Substitutions in a nanobody against a DUF385 domain protein

The target is a DUF385 domain-containing protein from the Pseudonocardiaceae, and the sequence used may be just one domain of it. The site combines hydrophobic side chains and accessible backbone on beta strands with a basic patch next to a tryptophan.

Target sequence: MTTVTTAGRWVNKIAMPLVRKFSRWPSTTGRLGMAVLSYRGHRSGRHFSLVVGFHRTSDGIVIKVQLPDRKRWWRNFRHQRRAATLEVAGEQRTGDALATRDDQGHVHVHIDFD

Starting nanobody: QLQLQESGPGLVKPSETLSLTCTVSGGSVSNEKYAWGWIRQPPGKGLEWIGHIDYRGKAYYNPSLENRVTISVDTSKNQFSLKLSSVTAADTAVYYCARLDSYDNRIDHRGQGTLVTVSS

Predicted complex (target, then binder):
Amino acid sequence: MTTVTTAGRWVNKIAMPLVRKFSRWPSTTGRLGMAVLSYRGHRSGRHFSLVVGFHRTSDGIVIKVQLPDRKRWWRNFRHQRRAATLEVAGEQRTGDALATRDDQGHVHVHIDFD
Amino acid sequence: QLQLQESGPGLVKPSETLSLTCTVSGGSVSNEKYAWGWIRQPPGKGLEWIGHIDYRGKAYYNPSLENRVTISVDTSKNQFSLKLSSVTAADTAVYYCARLDSYDNRIDHRGQGTLVTVSS
Repeated sequence: MTTVTTAGRWVNKIAMPLVRKFSRWPSTTGRLGMAVLSYRGHRSGRHFSLVVGFHRTSDGIVIKVQLPDRKRWWRNFRHQRRAATLEVAGEQRTGDALATRDDQGHVHVHIDFD
Repeated sequence: QLQLQESGPGLVKPSETLSLTCTVSGGSVSNEKYAWGWIRQPPGKGLEWIGHIDYRGKAYYNPSLENRVTISVDTSKNQFSLKLSSVTAADTAVYYCARLDSYDNRIDHRGQGTLVTVSS
């Protein structure tokens, strides 16, 4: 088992977590999972945590942002991939999140896990 | 200043019901800007959202727990509570009550947490 650090002065192996089946995650695409999403705001440097619903995809997970024009959190991921942590059923995974807006105005945040 | 304080037994026997109360001071459980929720952290693991209840009294539960969990509000005491039935050792965790903003579901305050051990 390997670890990865978020500190900047060395890369020890803090998170190489678990490329294994999470028993409490949804088993298939289409089921709604619930998680705590955490990230550092790129402008402020502040930590944020929020409760999100998500669906699994073949390559990671996706969050459909409800009422995206009234919400600010997804804008942290609008222009480039940025780190985020998803905690589900006491298990956590870190990945890179990117927000996209489709032709109908729906916003999705996609997370590819490390 | 807002404070959230968890209370309840620290030890629960398997198959019994875990019951916790969160006392809110410096704010109101009836405030429509907020929802009130429970989160837990099993030893050595990350956070797991359990559920929350909004100002209208509608509860939202993690699907993995929804058959066993009830969250309720007592506005006269400015408290909200968690009941988790049929507990096993897997339910051993630190339990936190939390305030969420109704807008983003952002966790903006948590209590200090209380350890609940499920053991014979």

Every structure and outcome here is a computed prediction, and none rests on a binding measurement. Numbering is sequential along each chain and follows no antibody scheme.

In the starting model, the nanobody's CDR3 pairs with a target strand, Asn105 and Ile107 making backbone hydrogen bonds to target Val51 and Ser49, respectively. Both also pack against Val51, as does binder Leu100, while binder Asp104 rests on target Trp73. Framework residues 45 to 49 cover target Met34, Val36, Val51, Glu87, Ala89 and Gly90. Each trial makes substitutions in the baseline, the best nanobody so far, and is judged against it.

1. Y103E with I107T is predicted to bind far worse. Binder Tyr103 only grazes target Arg70 and Lys71, while Ile107 lies against target Val51, and the variant has no reliable pose. Threonine could keep the backbone bond but offers valine less hydrophobic surface, a plausible cost that cannot be separated from the loss of tyrosine.

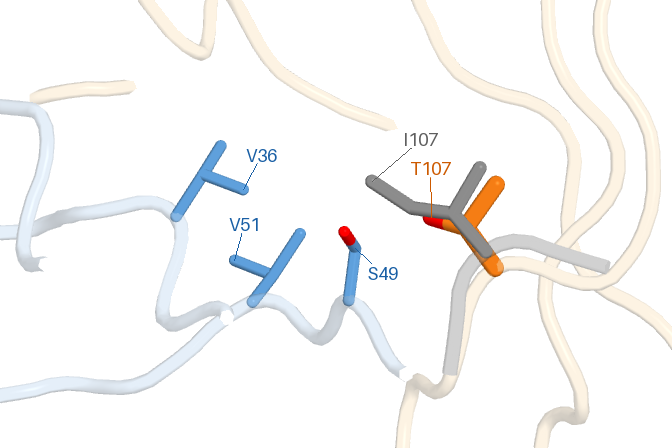
I107T is overlaid on the baseline pose, with the old side chain gray, the new one orange, and target Val36, Ser49 and Val51 blue. The close-ups each come from a single predicted structure, whose polar contacts are dashed; some don't hold up in repeat predictions, and the text doesn't count them.

2. With Y103Q and D104Y, computed binding goes down sharply. The nanobody is no longer placed with confidence. Its Asp104 had rested on target Trp73, and a bulky, neutral ring may suit that basic neighborhood less well than a small acid, though Gln103 could share the blame.

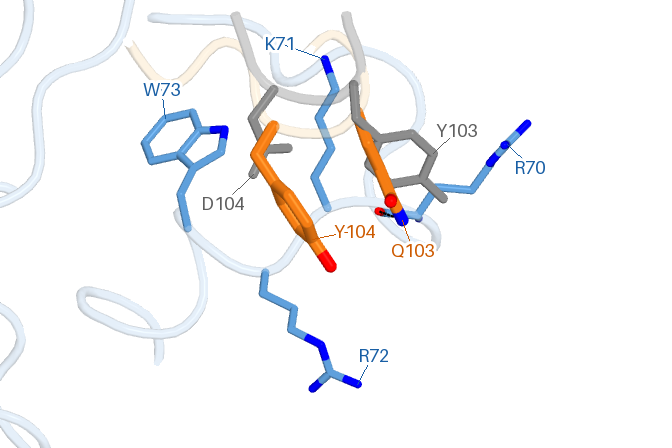
D104Y and Y103Q are shown with target Arg70, Lys71, Arg72 and Trp73.

3. The pair D101E and D104E is far superior by the score and becomes the baseline. Where binder Asp104 simply lay against target Trp73, Glu104 contacts both Lys71 and Trp73 and hydrogen bonds to the backbone of Arg72 and Trp73. The extra methylene probably brings the carboxylate within better reach of those amides. Binder position 101 has no lasting contact before or after, so 104 is the likelier contributor, although neither is tested alone.

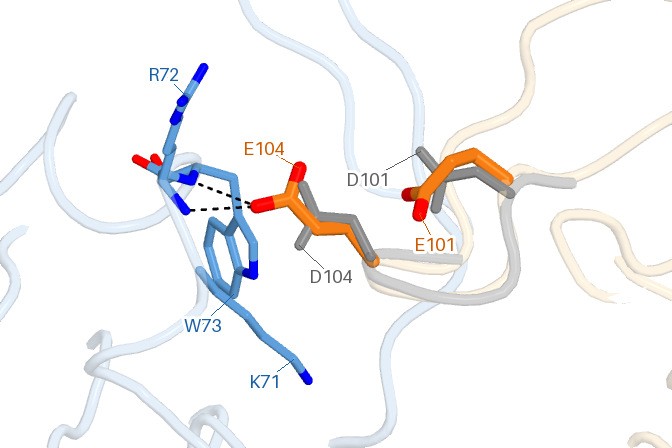
D104E and D101E appear with target Lys71, Arg72 and Trp73.

4. L100R plus Y103W is far inferior by the score. In the new baseline, Leu100 touches target Val51, and Tyr103 lies along target Arg70 and Lys71, hydrogen bonding to the arginine. The variant yields no dependable complex. A positive charge may be unwelcome against valine, or the larger ring may not fit.

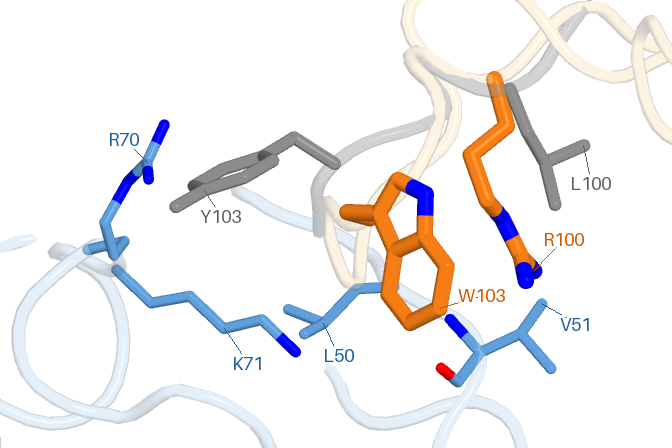
Y103W and L100R are overlaid on the baseline pose near target Leu50, Val51, Arg70 and Lys71.

5. Combining Y103E and R106D sends computed binding steeply down. Binder Tyr103 had engaged target Arg70 and Lys71, and Arg106 had leaned on target Phe48; their replacements cannot be placed reliably. Extra acids might seem a natural match for a basic site, but net charge appears to be a poor guide here.

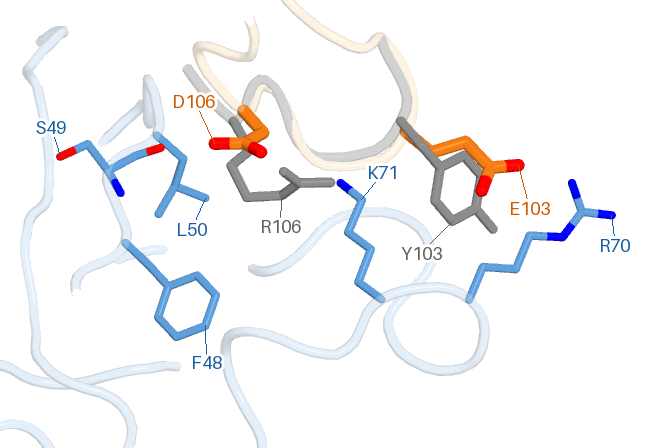
Y103E and R106D are drawn with target Phe48, Ser49, Leu50, Arg70 and Lys71.

6. A variant carrying L100Q, R106M and I107T is predicted to bind much worse. Two hydrophobic binder side chains on target Val51 turn polar, and the arginine on target Phe48 is replaced. With no trustworthy pose to inspect, poorer coverage of the strand is a reasonable but unproven explanation.

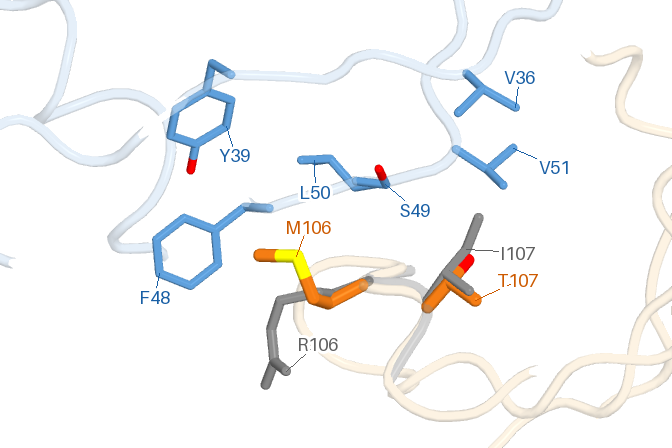
I107T and R106M are overlaid on the baseline pose beside target Phe48, Ser49, Leu50 and Val51.

7. N31D, E32R and Y60I together leave computed binding about level, so the baseline stays. The pose shifts, but none of these CDR1 and CDR2 positions holds a persistent target contact in either design, which may be why they tolerate such different chemistry.

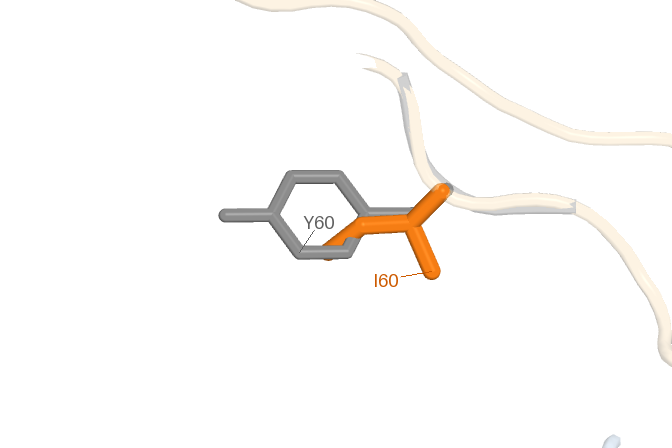
Y60I is shown with the old binder laid onto the new pose and no target residue close enough to draw.

8. E104F alone is far inferior by the score. Binder Glu104 had contacted target Lys71 and Trp73 and bonded to the backbone of Arg72 and Trp73. Phenylalanine cannot make those hydrogen bonds, and no convincing pose emerges. This single substitution suggests that the position needs a polar acceptor more than an aromatic partner for the tryptophan.

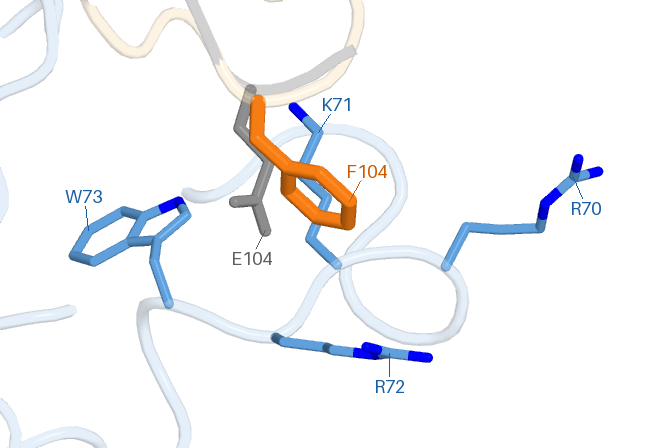
E104F is overlaid on the baseline pose with target Arg70, Lys71, Arg72 and Trp73.

9. With E104D and I107T, computed binding falls a long way. The acid reaching toward target Arg72 and Trp73 is shortened, the side chain on target Ser49 and Val51 becomes smaller and polar, and the pose becomes uncertain. Since the starting nanobody docks with Asp104, suspicion falls more on Thr107.

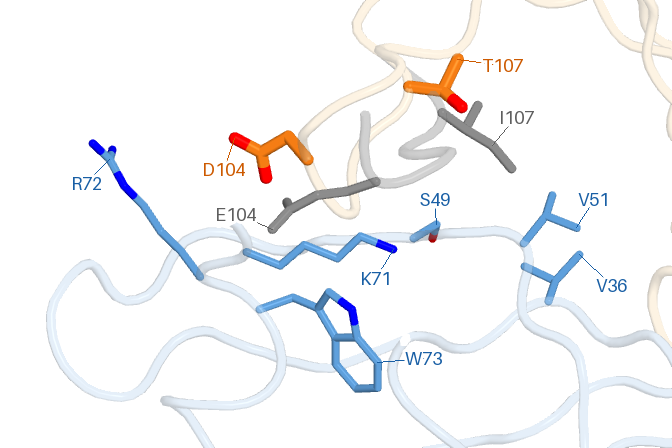
E104D and I107T are overlaid on the baseline pose near target Ser49, Val51, Arg72 and Trp73.

10. The combination of E104Q, R106Q and I107L is predicted to bind far worse. In a shifted pose, binder Gln104 keeps target Lys71 and the Arg72 backbone but loses Trp73. Binder Gln106 merely brushes target Phe48 and its neighbors, and Leu107 keeps the backbone bond to target Ser49 but leaves Val51. A baseline salt bridge from binder Glu66 to target Arg31 also goes. Several modest losses seem to add up.

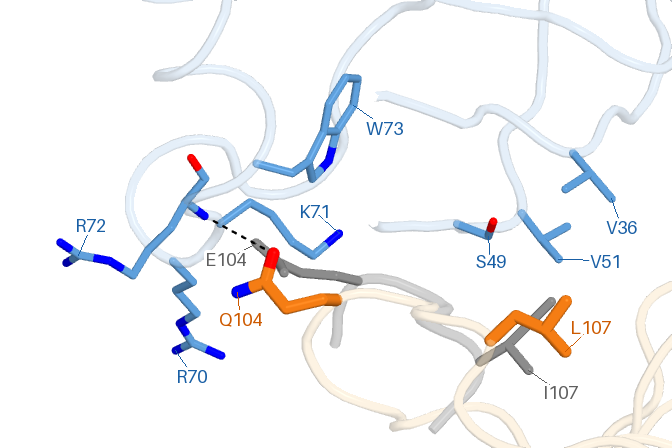
E104Q and I107L are shown with target Ser49, Val51, Lys71, Arg72 and Trp73.

11. L100Y, E104Q and I107N bring a large drop in computed binding. Two aliphatic partners of target Val51 give way to a phenol and an amide, while the binder's charge beside target Lys71 disappears. Any of these could matter, and the pose is too uncertain to distinguish them.

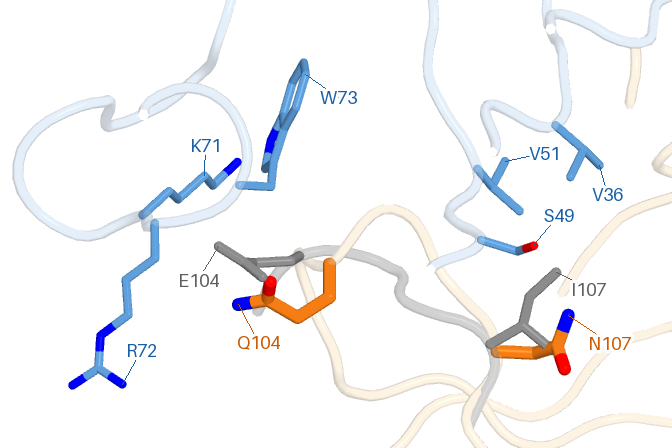
E104Q and I107N are overlaid on the baseline pose beside target Ser49, Val51, Lys71 and Trp73.

12. E104S with I107L is greatly inferior by the score. No binding mode is well defined. Serine is probably too short to reproduce glutamate's bonds to the backbone of target Arg72 and Trp73, and leucine, branching differently from isoleucine, may miss target Val51 as in trial 10.

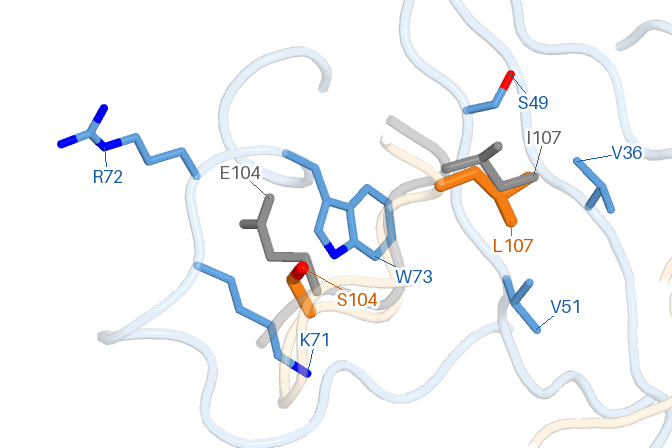
I107L and E104S appear with target Ser49, Val51, Lys71, Arg72 and Trp73.

13. R106D by itself is predicted to bind much worse. Arginine's long chain and flat guanidinium can lie against an aromatic ring such as target Phe48, which a short carboxylate presumably cannot match, and the variant lacks a credible pose. This substitution could suffice to explain trial 5, leaving the effect of Y103E unresolved.

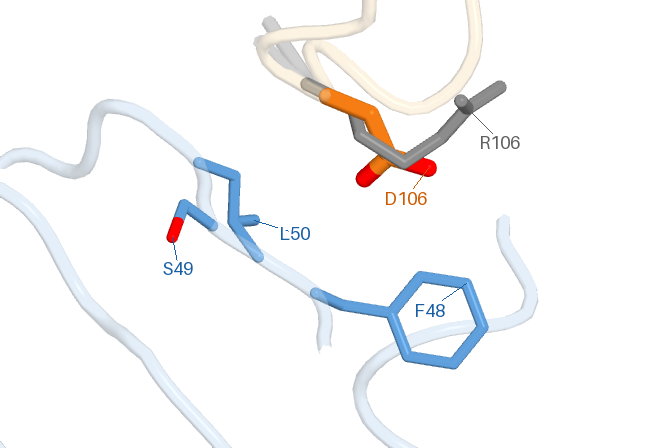
R106D is overlaid on the baseline pose with target Phe48, Ser49 and Leu50.

14. Y60I, Y103L and E104D together are roughly equal to the baseline by the score and are not kept. Binder Leu103 lacks tyrosine's hydrogen bond but rests on target Arg70 and Arg72. Binder Asp104 retains both backbone bonds and the Trp73 contact while losing target Lys71, so the shorter acid can reach in this setting. Binder position 60 still has no stable contact, and Glu66 loses its bridge to target Arg31. Gains and losses may be cancelling.

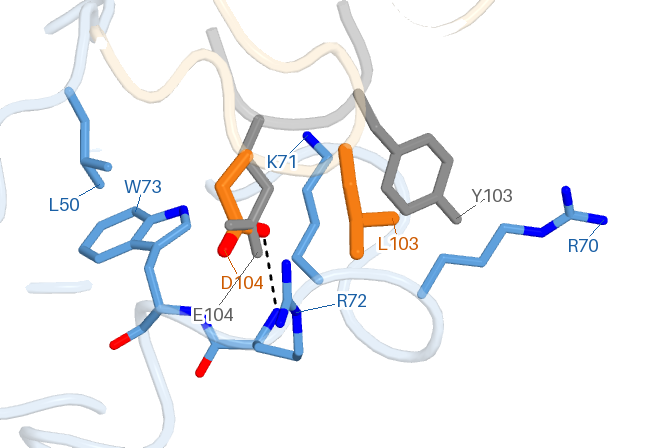
E104D and Y103L are drawn with target Leu50, Arg70, Lys71, Arg72 and Trp73.

15. With A35Y, A59T and Y60M, computed binding goes up, and all three enter the baseline. None of these binder positions touches the target consistently, before or after, and the salt bridge from binder Glu66 to target Arg31 is lost. The contacts do not explain this gain.

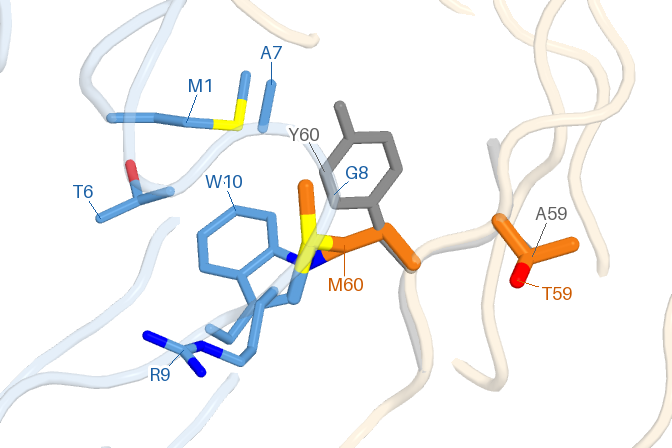
Y60M and A59T are shown with the old binder laid onto the new pose, alongside target Met1 and Thr6 through Trp10.

16. Y103L alone is superior by the score and is kept. In this baseline, Tyr103 lies on target Arg70 and bonds to its backbone, whereas Leu103 gives up the bond and contacts both Arg70 and Lys71. Arginine and lysine have long aliphatic stems, and a good fit against them may be worth more than the hydroxyl's hydrogen bond.

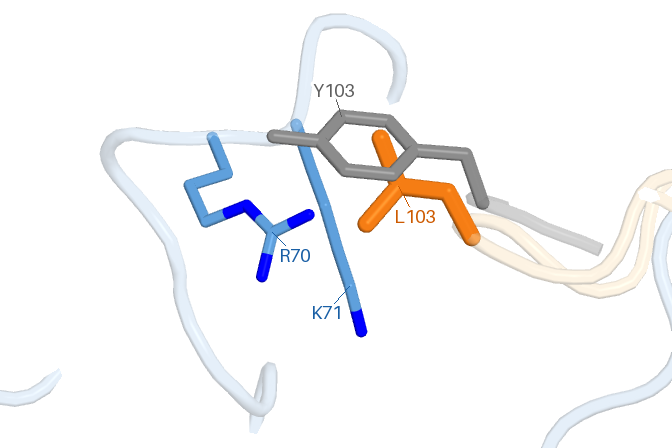
Y103L is shown with target Arg70 and Lys71.

The best design is that of trial 16, carrying A35Y, A59T, Y60M, D101E, Y103L and D104E. It is predicted to bind far better than the starting nanobody, and its interface is modelled with confidence.

Final nanobody: QLQLQESGPGLVKPSETLSLTCTVSGGSVSNEKYYWGWIRQPPGKGLEWIGHIDYRGKTMYNPSLENRVTISVDTSKNQFSLKLSSVTAADTAVYYCARLESLENRIDHRGQGTLVTVSS

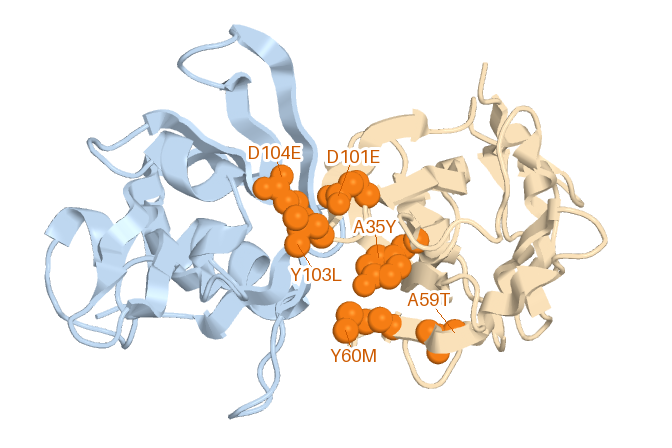
The whole final complex is shown with the target pale blue, the binder pale orange, and side chains that differ from the start as orange spheres.

The predictions favor a CDR3 that pairs with the target backbone at Ser49 and Val51 through binder Asn105 and Ile107. They favor aliphatic side chains around that valine, namely binder Leu100 and Ile107, although neither is changed in isolation, and the long Arg106 across target Phe48 and Leu50. At the basic patch they prefer leucine at binder position 103, against target Arg70 and Lys71, and an acid at 104, apparently best as glutamate, to bond to the backbone of target Arg72 and Trp73. Framework residues 45 to 49 and Pro63 supply the rest of the binder's interface but are never varied, while its Tyr35, Thr59 and Met60 help as a group for reasons that remain unclear. The predictions argue most directly against an aromatic ring at 104 and aspartate at 106, and, from combined substitutions only, against polar or charged replacements at 100 and threonine, asparagine or even leucine at 107.